The target is a spore coat protein from Eubacteriales.

Target sequence: MNEMNILTDLLEYKIMLQKWYNHALLSVVNPEAKALFTRLRDDETRDILNIQQKLLRKSTPANIIHKIFPAKPKP

Starting nanobody (numbered sequentially, not by an antibody scheme): QVQLVESGGGLVQAGDSLRLSCAASGRTFDILAMGWFRQAPGKERERVASILVLLNSTDYADSVKGRFTISRDNAKRTLYLQMNTLKPEDTAVYYCAAVTFLRQKYWGQGTQVTVSS

Modelled complex:
Amino acid sequence: MNEMNILTDLLEYKIMLQKWYNHALLSVVNPEAKALFTRLRDDETRDILNIQQKLLRKSTPANIIHKIFPAKPKP
Amino acid sequence: QVQLVESGGGLVQAGDSLRLSCAASGRTFDILAMGWFRQAPGKERERVASILVLLNSTDYADSVKGRFTISRDNAKRTLYLQMNTLKPEDTAVYYCAAVTFLRQKYWGQGTQVTVSS
Repeated sequence: MNEMNILTDLLEYKIMLQKWYNHALLSVVNPEAKALFTRLRDDETRDILNIQQKLLRKSTPANIIHKIFPAKPKP
Repeated sequence: QVQLVESGGGLVQAGDSLRLSCAASGRTFDILAMGWFRQAPGKERERVASILVLLNSTDYADSVKGRFTISRDNAKRTLYLQMNTLKPEDTAVYYCAAVTFLRQKYWGQGTQVTVSS
């Protein structure tokens, strides 16, 4: 299993969870539940940043740019 | 969801300078890279300049090296393209683009730059 694919799948999952907590926080009224969801959301944010750093370490900056922004992109 | 809005285009004379801006909004924390592309009439869209957001690593097309400078203001979430010593061949619609770590791509609507001789 490719580590890049695993990290990308995990990143997507954690972004989905962070979105879910942010959405739930719009309607939660119980103060203890609100505090818990805020902590869980912030934990996911920290994990997201860590995964992003790992993905950047997999290649040189020039190689990353040329893969994602080719000289002549197709719209 | 990321929204990109370009501004700063216009009609200028050869040799002039112009600065393009691209305001980014929405969930911008997942942006891996941003860039400027251009498309002249009858030609394919081409990369002009790009930047890896977290590393501030930049890359330029050969045709604009030394004349154009890409930069980003993280606080304002705004990407810039400083265009100096403009030539008629720089005439194009300039597009701001962003790519996330999940490889989602977002484009702005474009801003026209016209350089007359």

All structures here, and the effect of every sequence change, are computed predictions rather than measurements.

## Step 1: position 102

L to H at position 102, in the nanobody's CDR3, ranks lower than the starting design, which remains the reference (the best design so far). Histidine is more polar than leucine, but neither version is placed reliably on the target, so contacts cannot explain the drop.

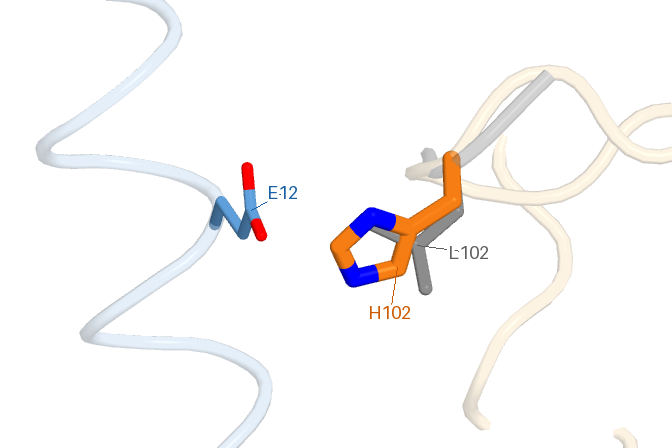
L to H at position 102 near target E12, with the old binder overlaid on the new pose (old side chain gray, new one orange, target residues blue). These views use one predicted model apiece and draw its polar contacts as dashes; a bond that most other predictions lack is treated as absent in the text.

## Step 2: position 35

G to A at position 35, in CDR1, is predicted to bind better and becomes the reference. The nanobody now has a well-defined placement, with A35 resting against target F69. The added methyl group probably gives that aromatic ring a surface glycine cannot offer, and it may also steady the backbone.

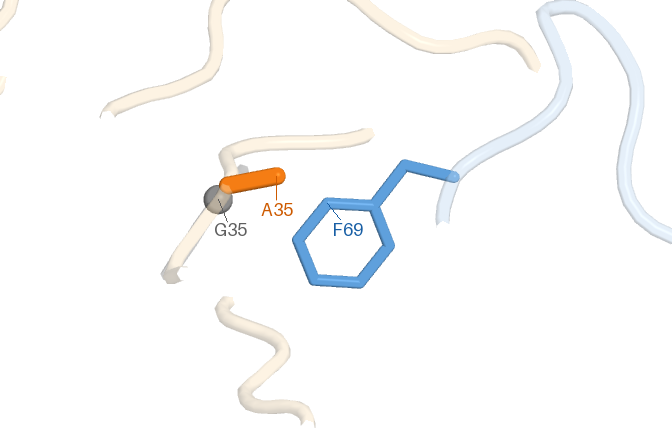
G to A at position 35, beside target F69.

## Step 3: position 103

R to P at position 103, in CDR3, ranks far lower. In the reference R103 lies against target I68, whereas the variant has no dependable placement. Proline removes the long side chain and restricts the backbone, either of which could upset the loop.

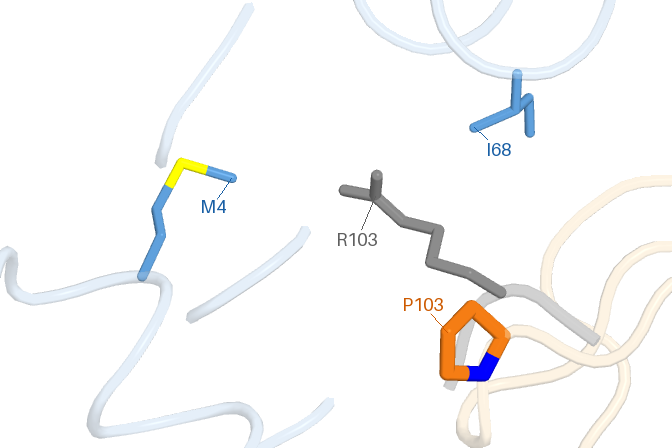
R to P at position 103, overlaid on the earlier pose, with target M4 and I68.

## Step 4: position 29

With F to V at position 29, in CDR1, predicted affinity is lower. F29 contacts target I48, and with valine the binding mode becomes uncertain. A short, branched side chain probably cannot cover the helix surface as the ring does.

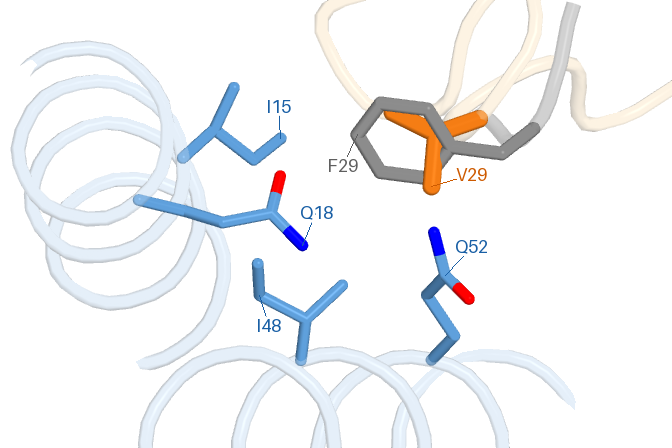
F to V at position 29, with target I15, Q18, I48 and Q52.

## Step 5: position 59

D to E at position 59, in CDR2, ranks about the same. D59 only grazes target I65 and H66, while the longer glutamate hydrogen-bonds to H66, and nanobody F29 gains a contact with target I15. These extra contacts bring no clear benefit, so the reference keeps D59.

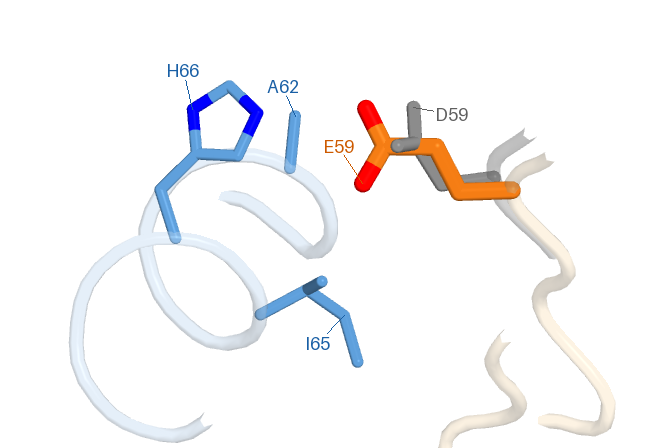
D to E at position 59, with target A62, I65 and H66.

## Step 6: position 101

F to Y at position 101, in CDR3, is predicted to bind worse. F101 sits among target L11, Q52, L55 and L56, and the tyrosine variant cannot be placed with confidence. The likely problem is the cost of burying a hydroxyl group in a patch made mostly of leucines.

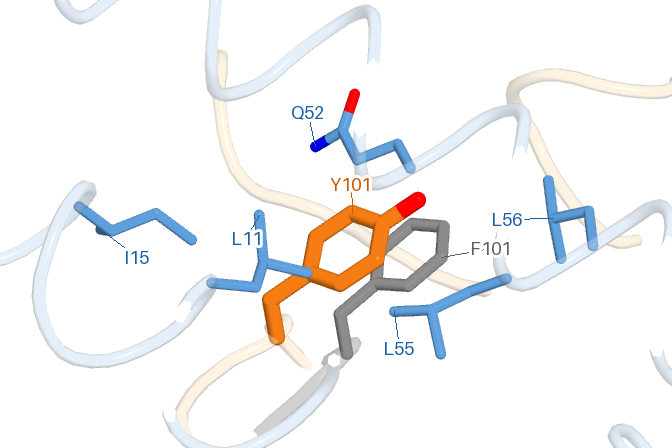
F to Y at position 101, with target L11, I15, Q52, L55 and L56.

## Step 7: position 30

D to T at position 30, in CDR1, ranks far below the reference. D30 hydrogen-bonds to target Q52, and with threonine no clear binding mode remains. Losing that bond may contribute, though removing the charge or adding a branch next to the backbone could also alter the loop.

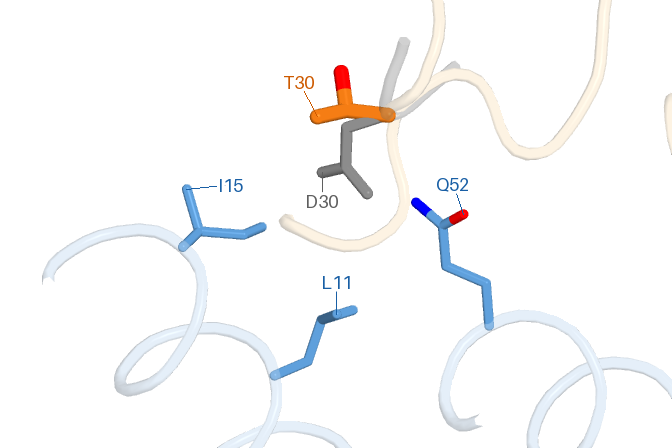
D to T at position 30, with target L11, I15 and Q52.

## Step 8: positions 29 and 52

Combining F to T at position 29 with L to F at position 52 makes predicted affinity much lower. In the reference, F29 touches target I48, and L52 in CDR2 fits against target P61, I64 and I65. The variant's placement is uncertain. Losing the ring at 29 is suspect after step 4, but crowding at 52 is also plausible, and the two cannot be separated.

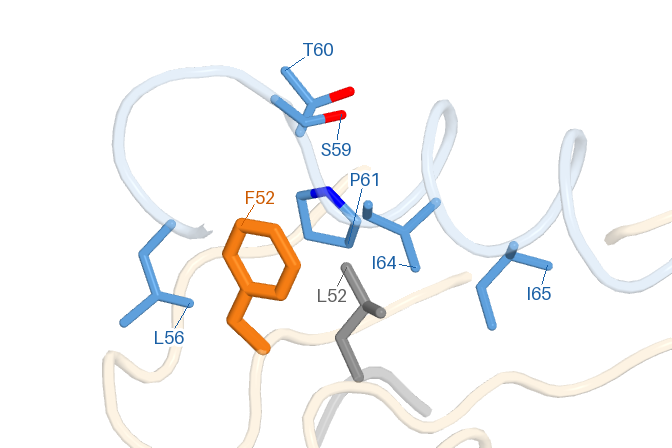
L to F at position 52, with target residues including L56, P61, I64 and I65.

## Step 9: positions 52 and 97

L to I at position 52, together with A to V at position 97, ranks far higher, and both enter the reference. I52 meets the same target residues as leucine did: P61, I64 and I65. V97, in CDR3, keeps alanine's contact with target F69 but brings more nonpolar surface.

Elsewhere, nanobody A33, R47 and S57 lose their packing against target F69, A71 and P61, respectively. The gain therefore seems to come from a better fit at existing contacts, although neither substitution can be credited alone.

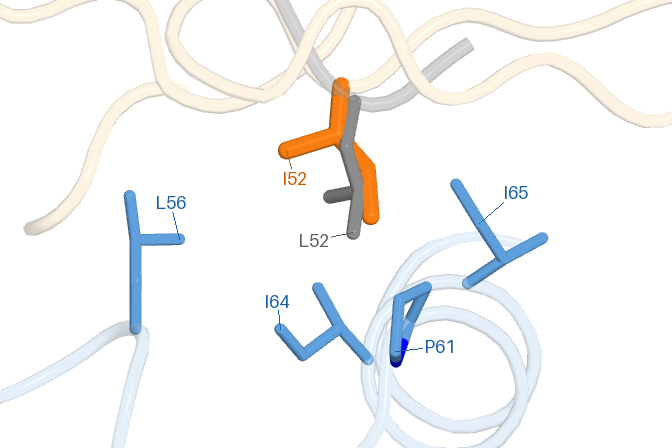
L to I at position 52, with target L56, P61, I64 and I65.

## Step 10: positions 33 and 102

The pairing of A to W at position 33 and L to Y at position 102 is predicted to bind much worse. A33, in CDR1, only brushes target I65, I68 and F69, while L102 rests on target L11 and E12. With both aromatics present, the complex is no longer well defined. Either could be too bulky for its site.

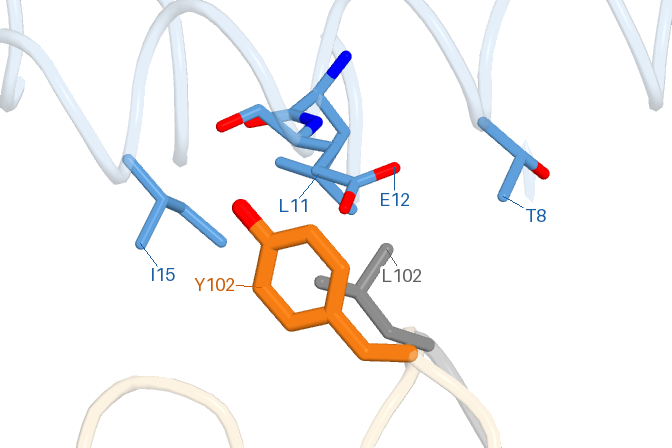
L to Y at position 102, overlaid on the earlier pose, with target T8, L11, E12 and I15.

## Step 11: position 33

A to G at position 33 leaves predicted affinity essentially unchanged. Glycine stays in marginal contact with target I68 and F69 and loses alanine's light touch on I65. The methyl group apparently contributes little here, and the reference retains A33.

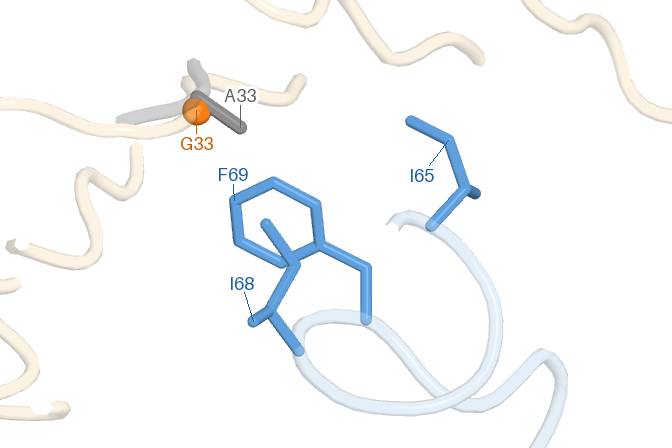
A to G at position 33, with target I65, I68 and F69.

## Step 12: positions 55 and 102

L to H at position 55 plus L to K at position 102 ranks far lower. Nanobody L55, in CDR2, lies against target L56, and L102 against target L11 and E12. The variant has no reliable placement. Lysine might look like a partner for target E12, but the pair trades two leucines for polar side chains, which probably costs hydrophobic packing. Their separate effects are unknown.

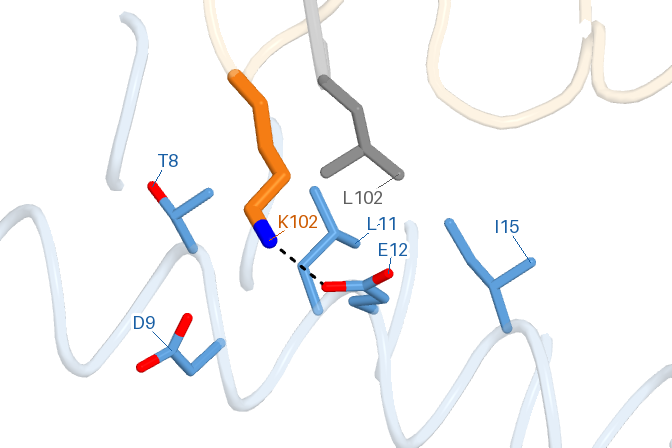
L to K at position 102, with target T8, D9, L11, E12 and I15.

## Step 13: positions 52 and 55

With I to M at position 52 and L to F at position 55, predicted affinity is far lower. The reference sets I52 against target P61, I64 and I65 and its L55 against target L56, but the variant's binding mode is unresolved. Both new residues are hydrophobic, which suggests that shape also matters at one or both positions.

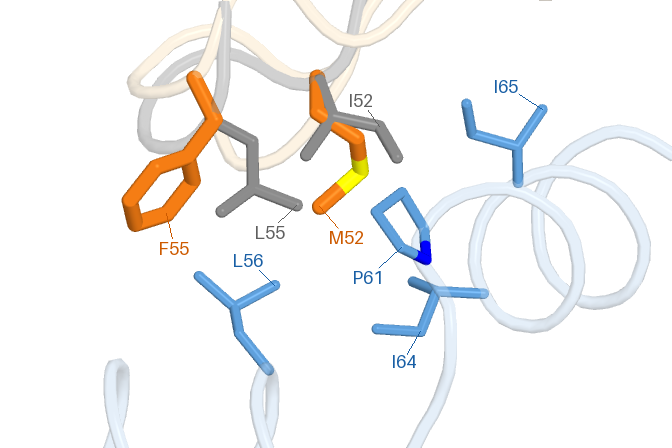
I to M at position 52 and L to F at position 55, with target L56, P61, I64 and I65.

## Step 14: position 54

L to Q at position 54, in CDR2, is predicted to bind better and is carried into the reference. L54 leans on target Q52 and L56. Glutamine preserves the L56 contact and hydrogen-bonds to target Q52 and Q53, so its amide seems a better match for this partly polar stretch of helix. Nanobody D30 loses its bond to target Q52, so that bond appears dispensable, at least with Q54 present.

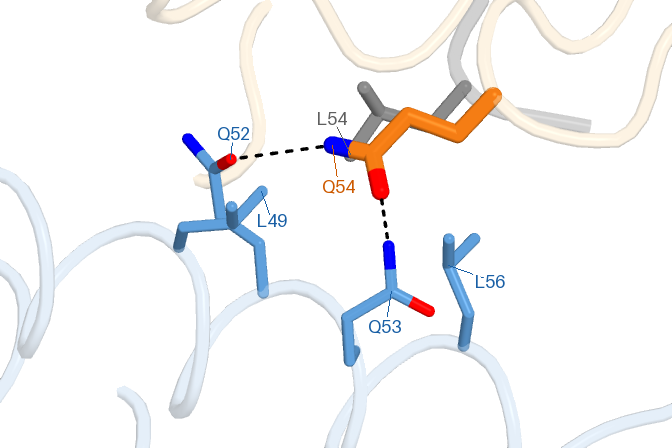
L to Q at position 54, with target L49, Q52, Q53 and L56.

## Step 15: position 32

L to Y at position 32, in CDR1, ranks far lower. L32 nestles against target I64 and I68, whereas tyrosine leaves the placement in doubt. A larger ring with a polar tip is probably a poor fit against these two isoleucines.

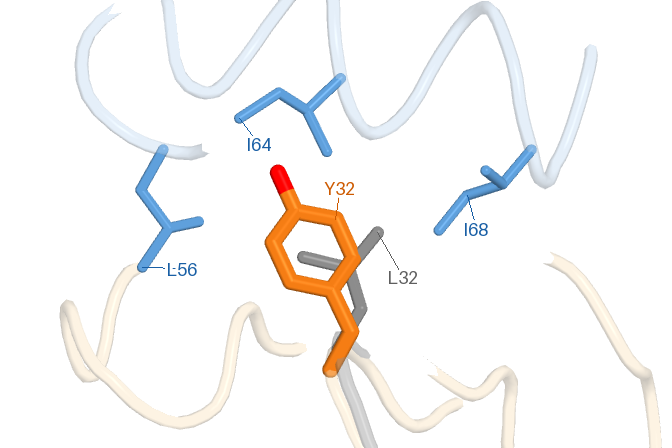
L to Y at position 32, overlaid on the earlier pose, with target L56, I64 and I68.

## Step 16: position 102

L to Y at position 102, this time alone, is predicted to bind much worse. L102 now contacts target L11, E12 and I15, and the variant has no convincing binding mode. Tyrosine could thus account for step 10, although that does not clear W33. Every variant with histidine, lysine or tyrosine here ranks lower, consistent with a site that prefers a compact aliphatic side chain.

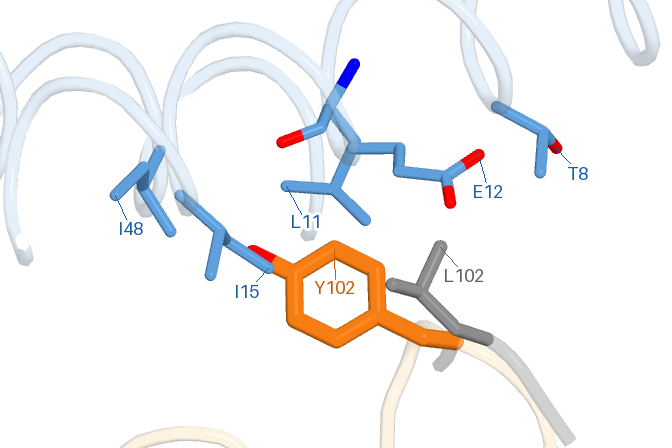
L to Y at position 102, overlaid on the earlier pose, with target T8, L11, E12, I15 and I48.

## Step 17: position 29

F to I at position 29 gives much lower predicted affinity. F29 now spans target T45, I48 and L49, with a backbone hydrogen bond to target Q52. The isoleucine variant cannot be positioned reliably. As with valine, being nonpolar seems insufficient without the ring's reach and flat face.

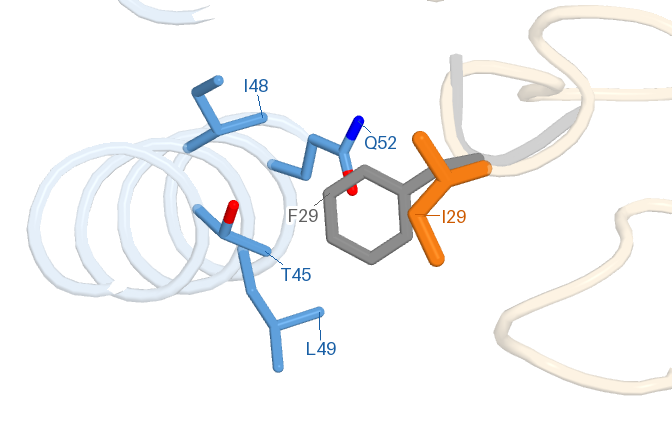
F to I at position 29, overlaid on the earlier pose, with target T45, I48, L49 and Q52.

## Step 18: position 50

S to P at position 50, in CDR2, ranks far lower. S50 contacts target F69, while proline touches both I65 and F69 and the nanobody shifts. Its L32 gains a contact with target L56, and its A33 settles against target I68 and F69.

Meanwhile, nanobody R27 loses its hydrogen bond to target Q18 and its packing against K19, though it also escapes that lysine's like charge. Proline may distort the strand supporting CDR2, but the contacts alone do not explain so large a drop.

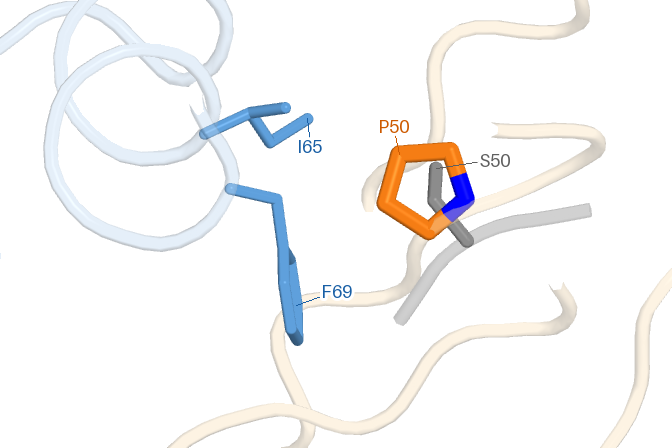
S to P at position 50, with target I65 and F69.

## The resulting design

The best design is the reference from step 14. It carries G to A at position 35, L to I at position 52, L to Q at position 54 and A to V at position 97. It ranks far higher than the start and has a confidently predicted interface.

Final sequence: QVQLVESGGGLVQAGDSLRLSCAASGRTFDILAMAWFRQAPGKERERVASIIVQLNSTDYADSVKGRFTISRDNAKRTLYLQMNTLKPEDTAVYYCVAVTFLRQKYWGQGTQVTVSS

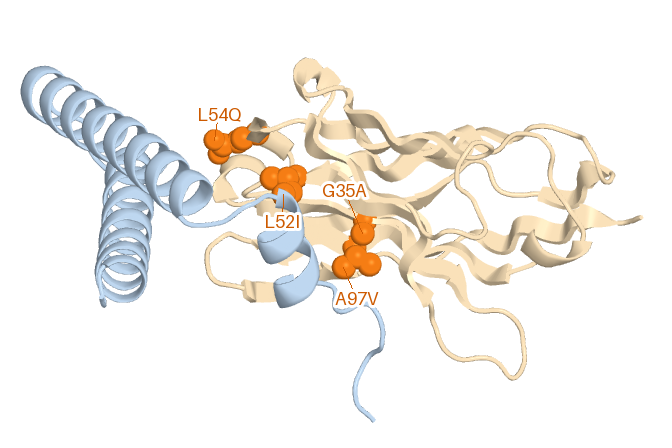
The whole final complex, with the target pale blue, the binder pale orange and the side chains that differ from the start as orange spheres.

## What this target wants

The predictions favor closely fitted hydrophobic contacts. Target F69 is surrounded by nanobody A35, F37, R47, S50, V97 and V99, and the favorable changes there are modest additions of nonpolar bulk. Target P61, I64, I65 and I68 are covered by aliphatic side chains at nanobody positions 32 and 52, with R103 also against I68. Nanobody R47 and K105 hydrogen-bond to the target backbone at F69 and I68, respectively.

Along the other target helices, the favored nanobody residues are phenylalanine at 29 and 101 and leucine at 102. Leucine also looks suitable at 55, though it is only changed in pairs. Polarity helps at 54, where glutamine finds partners in target Q52 and Q53, and aspartate is preferred to threonine at 30. Conservative changes at 33 and 59 make little difference.

The predictions argue against proline at 50 or 103, tyrosine at 32, 101 or 102, smaller side chains at 29, and polar replacements at 102. Extra contacts alone do not ensure higher predicted affinity: each side chain needs to suit the shape and polarity of the patch it faces.